Target, DUF4261 domain-containing protein: MIPQLQQIFHSIIKSLEVLYVIEGVKPCARILVFEDESNKVLDFLNENKLSASISDFKVVKQNTQSEFYSDKSIKIPKDSPQKGYFFVYVSRGTETAEKAKIAEDNNKHKELGLLLGYPECCCEFFEKNFNEKNADLTLKILENSEGYNFSFYSNIAARHFDVSLLSHFPHSFGCEPSIEIAKSNLKAMHKHSKQLANMFSGILQSAVVYTMEEGIHLLRKYEKIGDEVIYGDVLTTTKNKLYFLLNSNRKLKIINKNNLIISDIDIKGSQYGVMVFE

Starting minibinder: HEKLFGFDLNDDEDPEEKLEYLLLGYMIYKKILRKSGLRGMIMSFKEFMKEYLSEDHLDEVIDLIKSEGFMDYYERVNAGEFDEQDDFDDEDFF

Co-folded model of the target and the binder:
């Protein structure tokens, strides 16, 4: 089923979101669909006995100053001659997809998050912390988290590489409702592809150096010995000075969640996060 | 050969599994290069598969693509038809 979904949605993330709805582990999915493909997508969903609704607006990409985050999107009218993307809301039952559309159109963000199956604590966290200037809440999650050792189920840092078991920001990396969602999602994935589930689990079990301006770096095949992390390779969003420092040394020492040492160089500040996902 | 996947794809005996890994890996590979400003260095999907598969295993996967009717999708992925959408999806995180 996963390859068939990829042919329609052109994205593993979207394909998995729809898979979770089909498997009953997610009540409603919210996915972006290019307007020229919306009829094809809606026809496919109907043929597979899924309910769908579509937003009354489109979104377009606007270039921003963010170096490590997706370009900012803006809403445009549905009837605009400018081409954009619709949000499509997908559910097994007719009511949920329609309610999600209405919640989106009325800017009821917490209600929308609950309809998508996200925990109330995470929806409240999103409402409190999300704004147009800071749309990536990962370091705020870390701020709310105890320590720097977390379950790989909550590793949303890997989403920058299209690998995540969550589509929402957990309010902390220890969020039990979010971890249960990720476990259910992985089980649904494993039912359809053991190999894909194993690949996700392997990549998610990484140490992470997460930065606002200096890239996101997954330190894979790691071993943690006390406060030291020794790793096999580095998967990065940006091959910059920090990447080369990480990749050439293959070892770092964690002082705390905002402070690490690589080859006697002290990297410290609220713009840096270090996490170990096990 | 292990860098992206964390294992050697040649050790997997199932060509359908290899294809699933390669499709995912190729989208990730392209996204990394686009984000790094290296879009001009993106290799074709066939060239990408050659980096991870022996010639015999590559032939098996190509035959699978043809026999399963995936050739149109393979060509569209290789042409980058979905790359803009893939970059835009990062903003869906709730």

All structures and outcomes were computational predictions, and none was measured in a laboratory.

## Variant 1: position 81

With serine in place of the binder's Glu81, the complex was predicted to be about as tight as with the starting design. This loop glutamate had lain near the like-charged target Glu37, whereas serine made no steady contact. Any relief of repulsion may have been offset by contacts lost elsewhere, including hydrogen bonds to the target backbone. The starting sequence remained the working design.

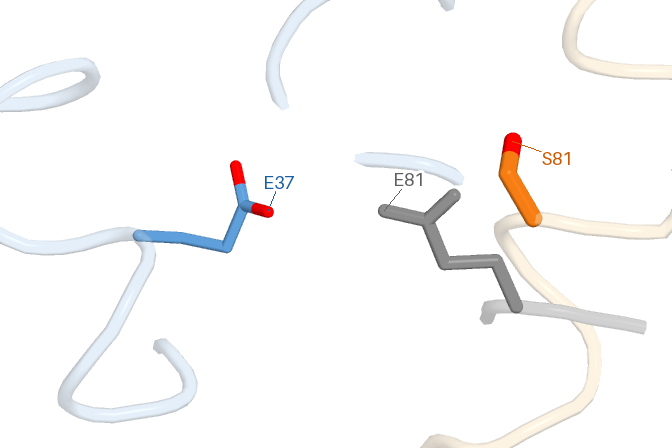
Serine (orange) in place of Glu81 (gray), with target Glu37 (blue). The close-ups each come from a single predicted structure, whose polar contacts are dashed; the text goes by what most predictions agree on, which may be fewer bonds.

## Variant 2: positions 73 and 85

Relative to the working design, phenylalanine in place of Tyr73 and glutamate in place of Gln85 left the predicted association essentially unchanged. In helix 4, Phe73 still packed against target Gln7 but, lacking a hydroxyl, lost the hydrogen bond to the backbone of target Gln6. Loop residue 85 gave up its contacts with target Phe9 and Tyr85. These interactions appeared dispensable, and neither substitution was kept.

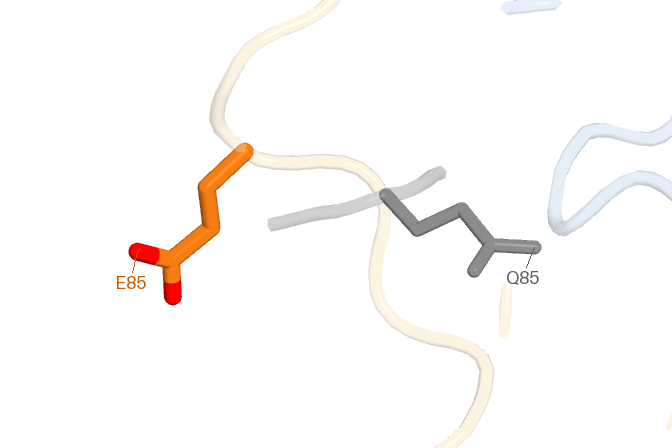
Glutamate in place of Gln85, with the old binder laid onto the new pose.

## Variant 3: positions 36 and 85

Swapping in glutamine in place of Ser36 and methionine in place of Gln85 gave a stronger predicted binder. In helix 1, Ser36 had hydrogen-bonded to the backbone of target Thr237. The longer glutamine reached the target backbone at Thr236, packed against Thr237 and Lys239, and bonded to Thr237 through its own backbone. Met85 exchanged the glutamine's contacts for packing against target His10, Phe34 and Glu37, as suits a flexible nonpolar side chain. Either substitution could have been responsible, and both were carried forward.

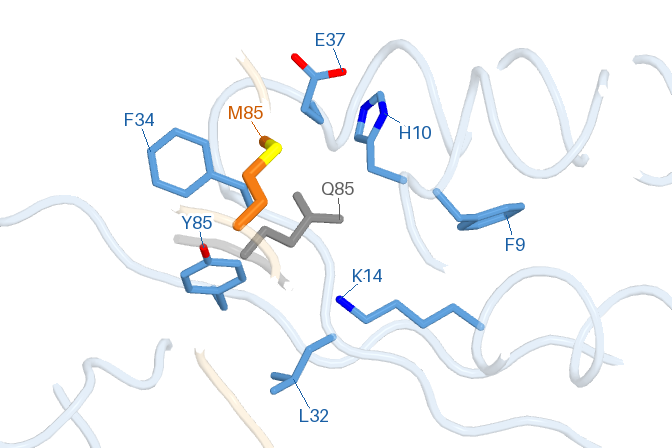
Methionine in place of Gln85, with target residues including Phe9, His10, Phe34 and Glu37.

## Variant 4: positions 86 and 90

For glutamate in place of Asp86 and asparagine in place of Asp90, the prediction was weaker binding. Both lay in the binder's C-terminal loop. Asp86 had only grazed target His10, while Glu86 approached the like-charged target Asp162. Asp90 had formed a salt bridge with target Arg159, albeit near target Asp136; neutral asparagine merely brushed target Ser70 and Asp71. The new repulsion or the missing bridge could explain the decline, and neither substitution was retained.

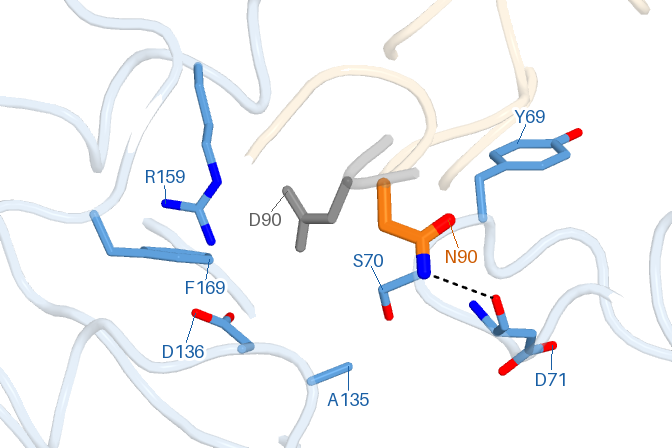
Asparagine in place of Asp90, with target residues including Ser70, Asp71, Asp136 and Arg159.

## Variant 5: positions 21 and 70

Once it carried methionine in place of Tyr21 and leucine in place of Phe70, the binder was predicted to hold the target more tightly. In helix 1, Met21 preserved packing against target Gln195 and Met199 and added Leu196, while binder Phe7 settled onto the same patch. A flexible chain may have fitted there better than a rigid ring. In helix 4, Leu70 largely withdrew from target Gln7. Their contributions were not separated, and both entered the working design.

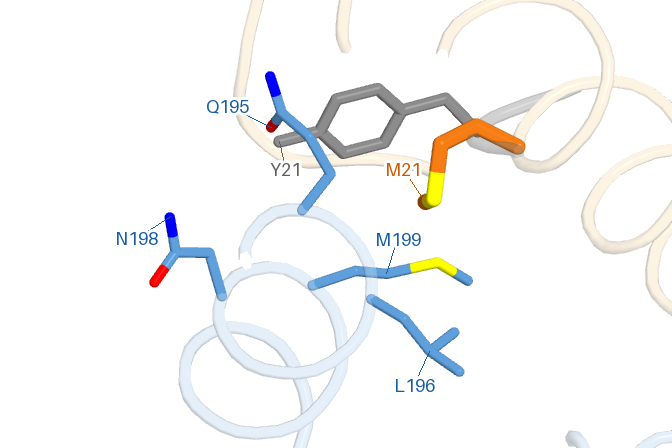
Methionine in place of Tyr21, with target Gln195, Leu196, Asn198 and Met199.

## Variant 6: position 27

Glutamine in place of Met27 made predicted binding weaker. This helix 1 methionine had lightly touched target Gln6 and His10, and glutamine added only marginal contact with target Ser11 and Asp162. These contacts explained little, although partly burying an amide without a hydrogen-bond partner may have been costly. Met27 stayed.

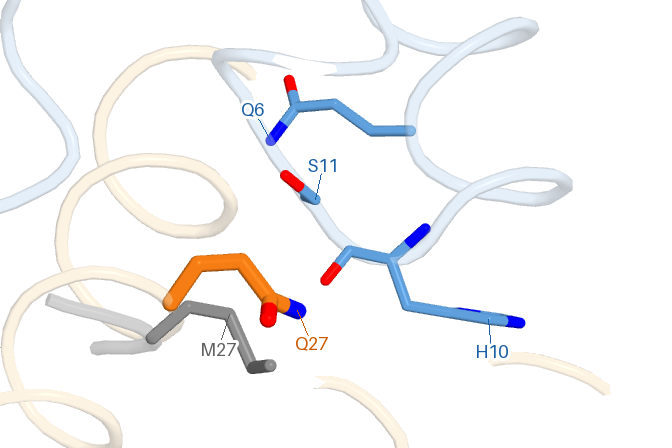
Glutamine in place of Met27, with target Gln6, His10 and Ser11.

## Variant 7: position 12

With isoleucine in place of Asp12, the modelled complex was less tight than with the working design. The loop aspartate had hydrogen-bonded to target Gln195, whereas isoleucine could only pack against it. In this setting, nonpolar contact apparently did not repay the lost bond, and the variant was set aside.

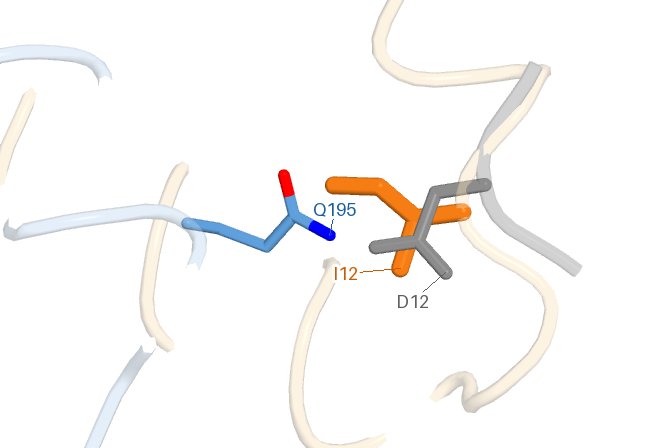
Isoleucine in place of Asp12, with target Gln195.

## Variant 8: positions 7 and 86

Relative to the working design, isoleucine in place of Phe7 and serine in place of Asp86 did not appreciably alter the computed association. In the N-terminal loop, Phe7 had covered target Gln195, Asn198 and Met199, but the smaller isoleucine reached only Met199. Ser86 removed a like-charge pairing with target Asp162 and made a backbone hydrogen bond to target Ser11. Loss and gain may have cancelled, and neither substitution was kept.

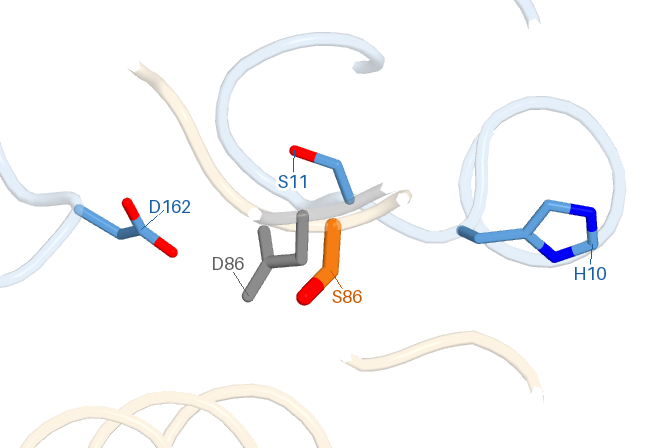
Serine in place of Asp86, with target His10, Ser11 and Asp162.

## Variant 9: positions 17 and 31

With leucine in place of Glu17 and tyrosine in place of Lys31, the design ended up a far weaker predicted binder. Both sat in helix 1. Leu17 packed against target Gln195, which glutamate had scarcely reached. Tyr31 lay against target His160, Phe161 and Asp162 but could not reproduce lysine's salt bridge to Asp162, and binder Asp12 also lost its hydrogen bond. The forfeited polar interactions plausibly outweighed the added packing, though neither substitution could be blamed alone. Both were rejected.

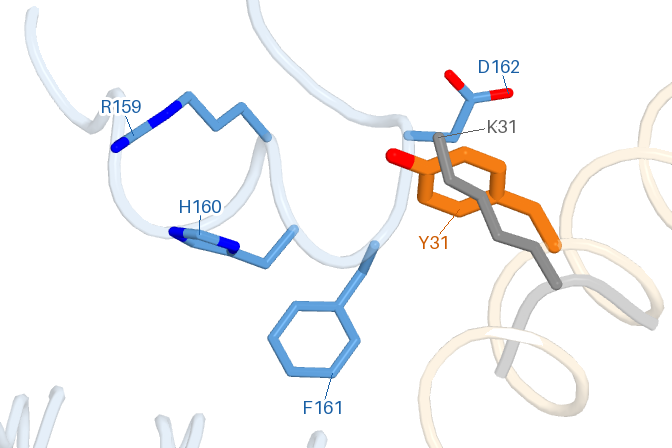
Tyrosine in place of Lys31, with target Arg159, His160, Phe161 and Asp162.

## Variant 10: positions 3 and 90

Methionine in place of Lys3, together with lysine in place of Asp90, was predicted to be worse for binding. Loop residue 3 lost its backbone hydrogen bond to target Arg220. The charge reversal at position 90 replaced the salt bridge to target Arg159 with one to target Asp71. The new pairing apparently did not cover the combined losses, and the working design was unchanged.

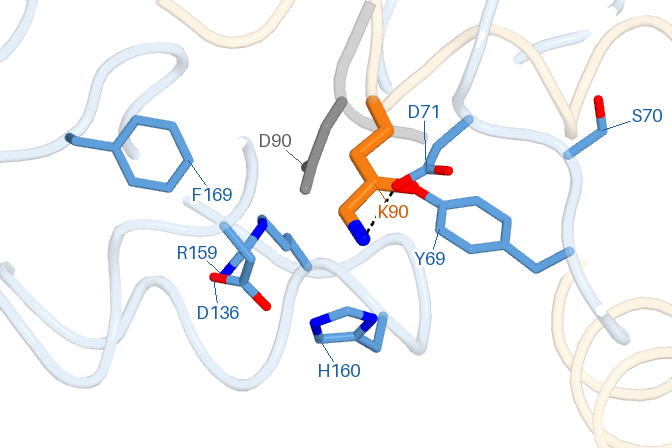
Lysine in place of Asp90, with target residues including Asp71, Asp136 and Arg159.

## Variant 11: positions 7 and 82

Once given tyrosine in place of Phe7 and histidine in place of Phe82, the binder was expected to hold the target more loosely. Tyr7 retained target Gln195 but lost Asn198 and Met199, perhaps because its hydroxyl displaced the ring. Loop residue 82 kept its packing against target His10 and added Glu37. Both rings had become more polar, so either could have contributed, and both phenylalanines were retained.

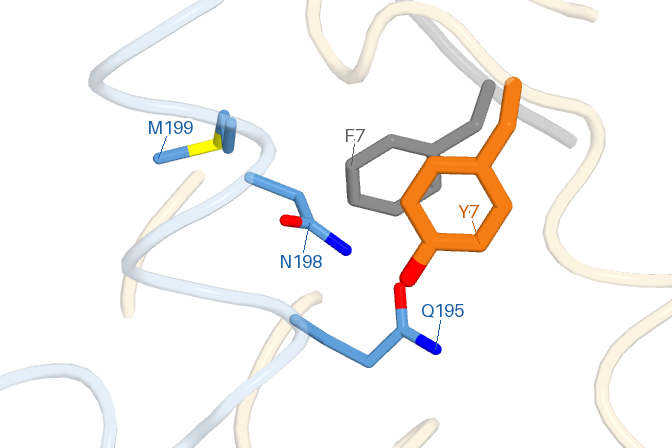
Tyrosine in place of Phe7, with target Gln195, Asn198 and Met199.

## Variant 12: positions 90 and 92

Tyrosine in place of Asp90 and glutamine in place of Asp92 made little difference to predicted binding. Tyr90 gave up the salt bridge but packed against target Tyr69, Asp71, Arg159 and His160, hydrogen-bonding to the backbone of the last two. In the same loop, Gln92 turned glancing contacts into packing against target Lys14, Ile31 and Leu32. These gains may have balanced the lost bridge and reduced packing by binder Phe94. Neither substitution was carried forward.

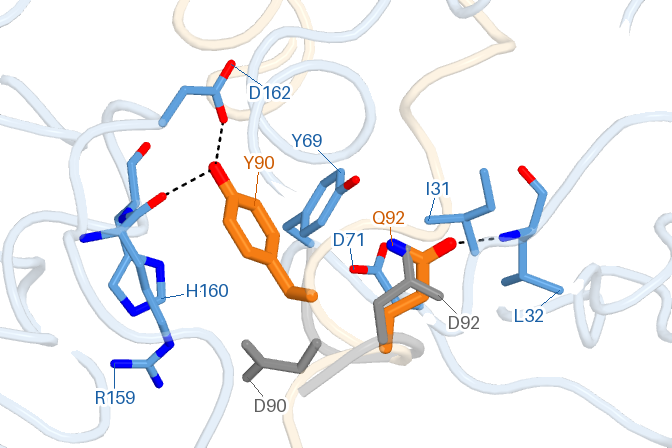
Tyrosine in place of Asp90 and glutamine in place of Asp92, with target residues including Ile31, Leu32, Arg159 and His160.

## Variant 13: position 24

With alanine in place of Leu24, the complex was predicted to be tighter than with the working design. Leucine had contacted target Gln6, Ile12 and Leu196, whereas alanine reached only Ile12. However, its helix 1 neighbours Leu23, Met27 and Ile28 gained packing against target Pro3, His10 and Val163, respectively. The smaller side chain may have let the helix seat more closely. Ala24 joined the working design.

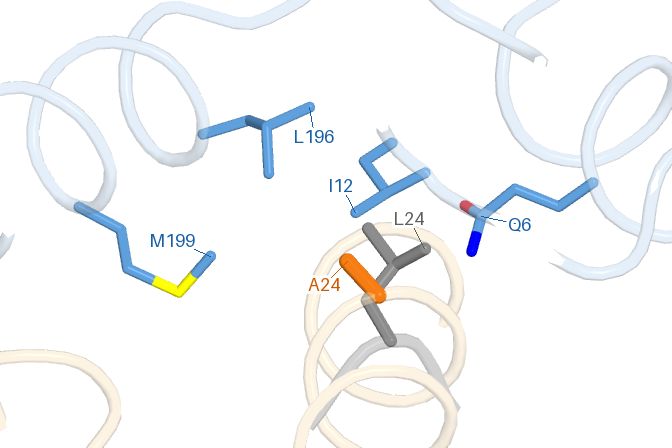
Alanine in place of Leu24, with target Gln6, Ile12, Leu196 and Met199.

## Variant 14: position 90

Relative to the working design, isoleucine in place of Asp90 weakened the modelled association. Aspartate had packed against target Ala135 and Asp136 and paired with Arg159. Isoleucine instead lay against target Arg159, Ser167, His168 and Phe169. This single substitution suggested that packing alone could not replace the salt bridge; the tyrosine tolerated earlier had also supplied hydrogen bonds. Asp90 stayed.

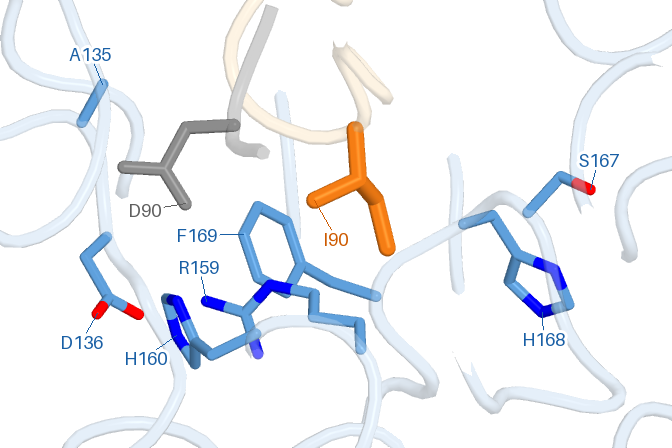
Isoleucine in place of Asp90, with target residues including Asp136, Arg159, His168 and Phe169.

## Variant 15: positions 91 and 94

Swapping in leucine in place of Glu91 and lysine in place of Phe94 gave a weaker predicted binder. The terminal Phe94 had nestled among target His109, Leu112, Gly113 and Tyr118, secured by backbone hydrogen bonds. Lysine packed only against target His109 and Phe130. Leu91 lost glutamate's hydrogen bond to target Ser73 and moved to the target surface around Phe169. A charge probably suited the aromatic site poorly, but the paired substitutions and a shifted pose left the cause uncertain. Both were discarded.

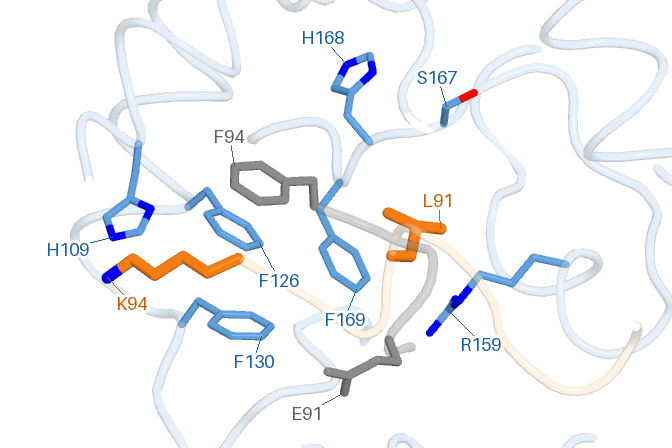
Lysine in place of Phe94 and leucine in place of Glu91, with the old binder laid onto the new pose and target residues including His109, Phe130 and Phe169.

## Variant 16: positions 12 and 20

For isoleucine in place of both Asp12 and Glu20, the prediction was stronger binding. In helix 1, Glu20 had touched target Pro3 and hydrogen-bonded to target Ser193. Ile20 packed against both, as well as the nonpolar target Ile2 and Leu196. Binder Ile12 again packed against target Gln195. Its earlier setback alone pointed to Ile20 as the source of the gain, but Asp12 had since lost its hydrogen bond, so replacing it may have cost less. Both were kept.

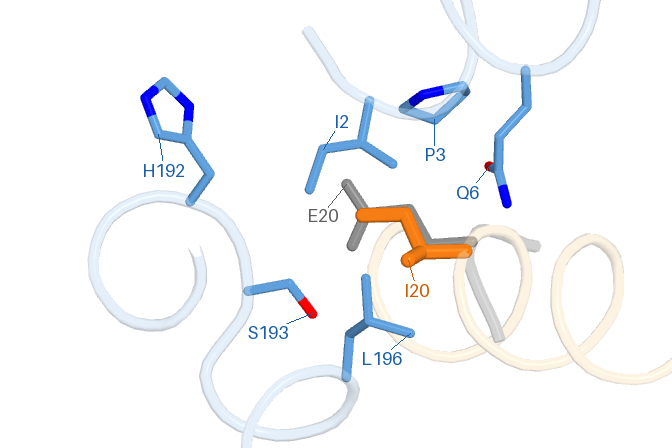
Isoleucine in place of Glu20, with target residues including Ile2, Pro3, Ser193 and Leu196.

## What the predictions favored

Variant 16 was the best design overall, with a confidently modelled interface and far stronger predicted binding than the start. It carried the substituted residues Ile12, Ile20, Met21, Ala24, Gln36, Leu70 and Met85.

Final sequence: HEKLFGFDLNDIEDPEEKLIMLLAGYMIYKKILRKQGLRGMIMSFKEFMKEYLSEDHLDEVIDLIKSEGLMDYYERVNAGEFDEMDDFDDEDFF

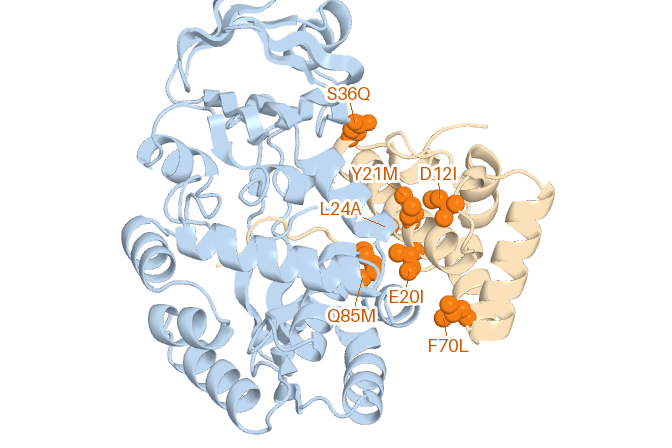
The final complex, with the target pale blue, the binder pale orange and side chains that differ from the start as orange spheres.

Along helix 1, the predictions favored nonpolar side chains at 20 and 21, facing the target surface around Pro3, Leu196 and Met199, with a small residue at 24 and methionine at 27. The best design also placed Ile28 and Ile32 against target Phe161, Lys31 beside target Asp162 (finally without the salt bridge), and Gln36 within hydrogen-bonding reach of the target backbone.

Outside that helix, the favored design covered target Met199 with Phe5 and Phe7, and target His10 with Tyr73, Phe82 and Met85. Its tail combined the aromatic anchors Phe88, Phe93 and Phe94 with Asp90, paired with target Arg159, and Glu91, bonded to target Ser73.

Single substitutions argued against leucine's bulk at 24, glutamine at 27 and a purely aliphatic side chain at 90. Paired substitutions argued, less specifically, against making the rings at 7 and 82 more polar, replacing Glu91 and Phe94, and especially trading the charges at 17 and 31 for hydrophobic packing.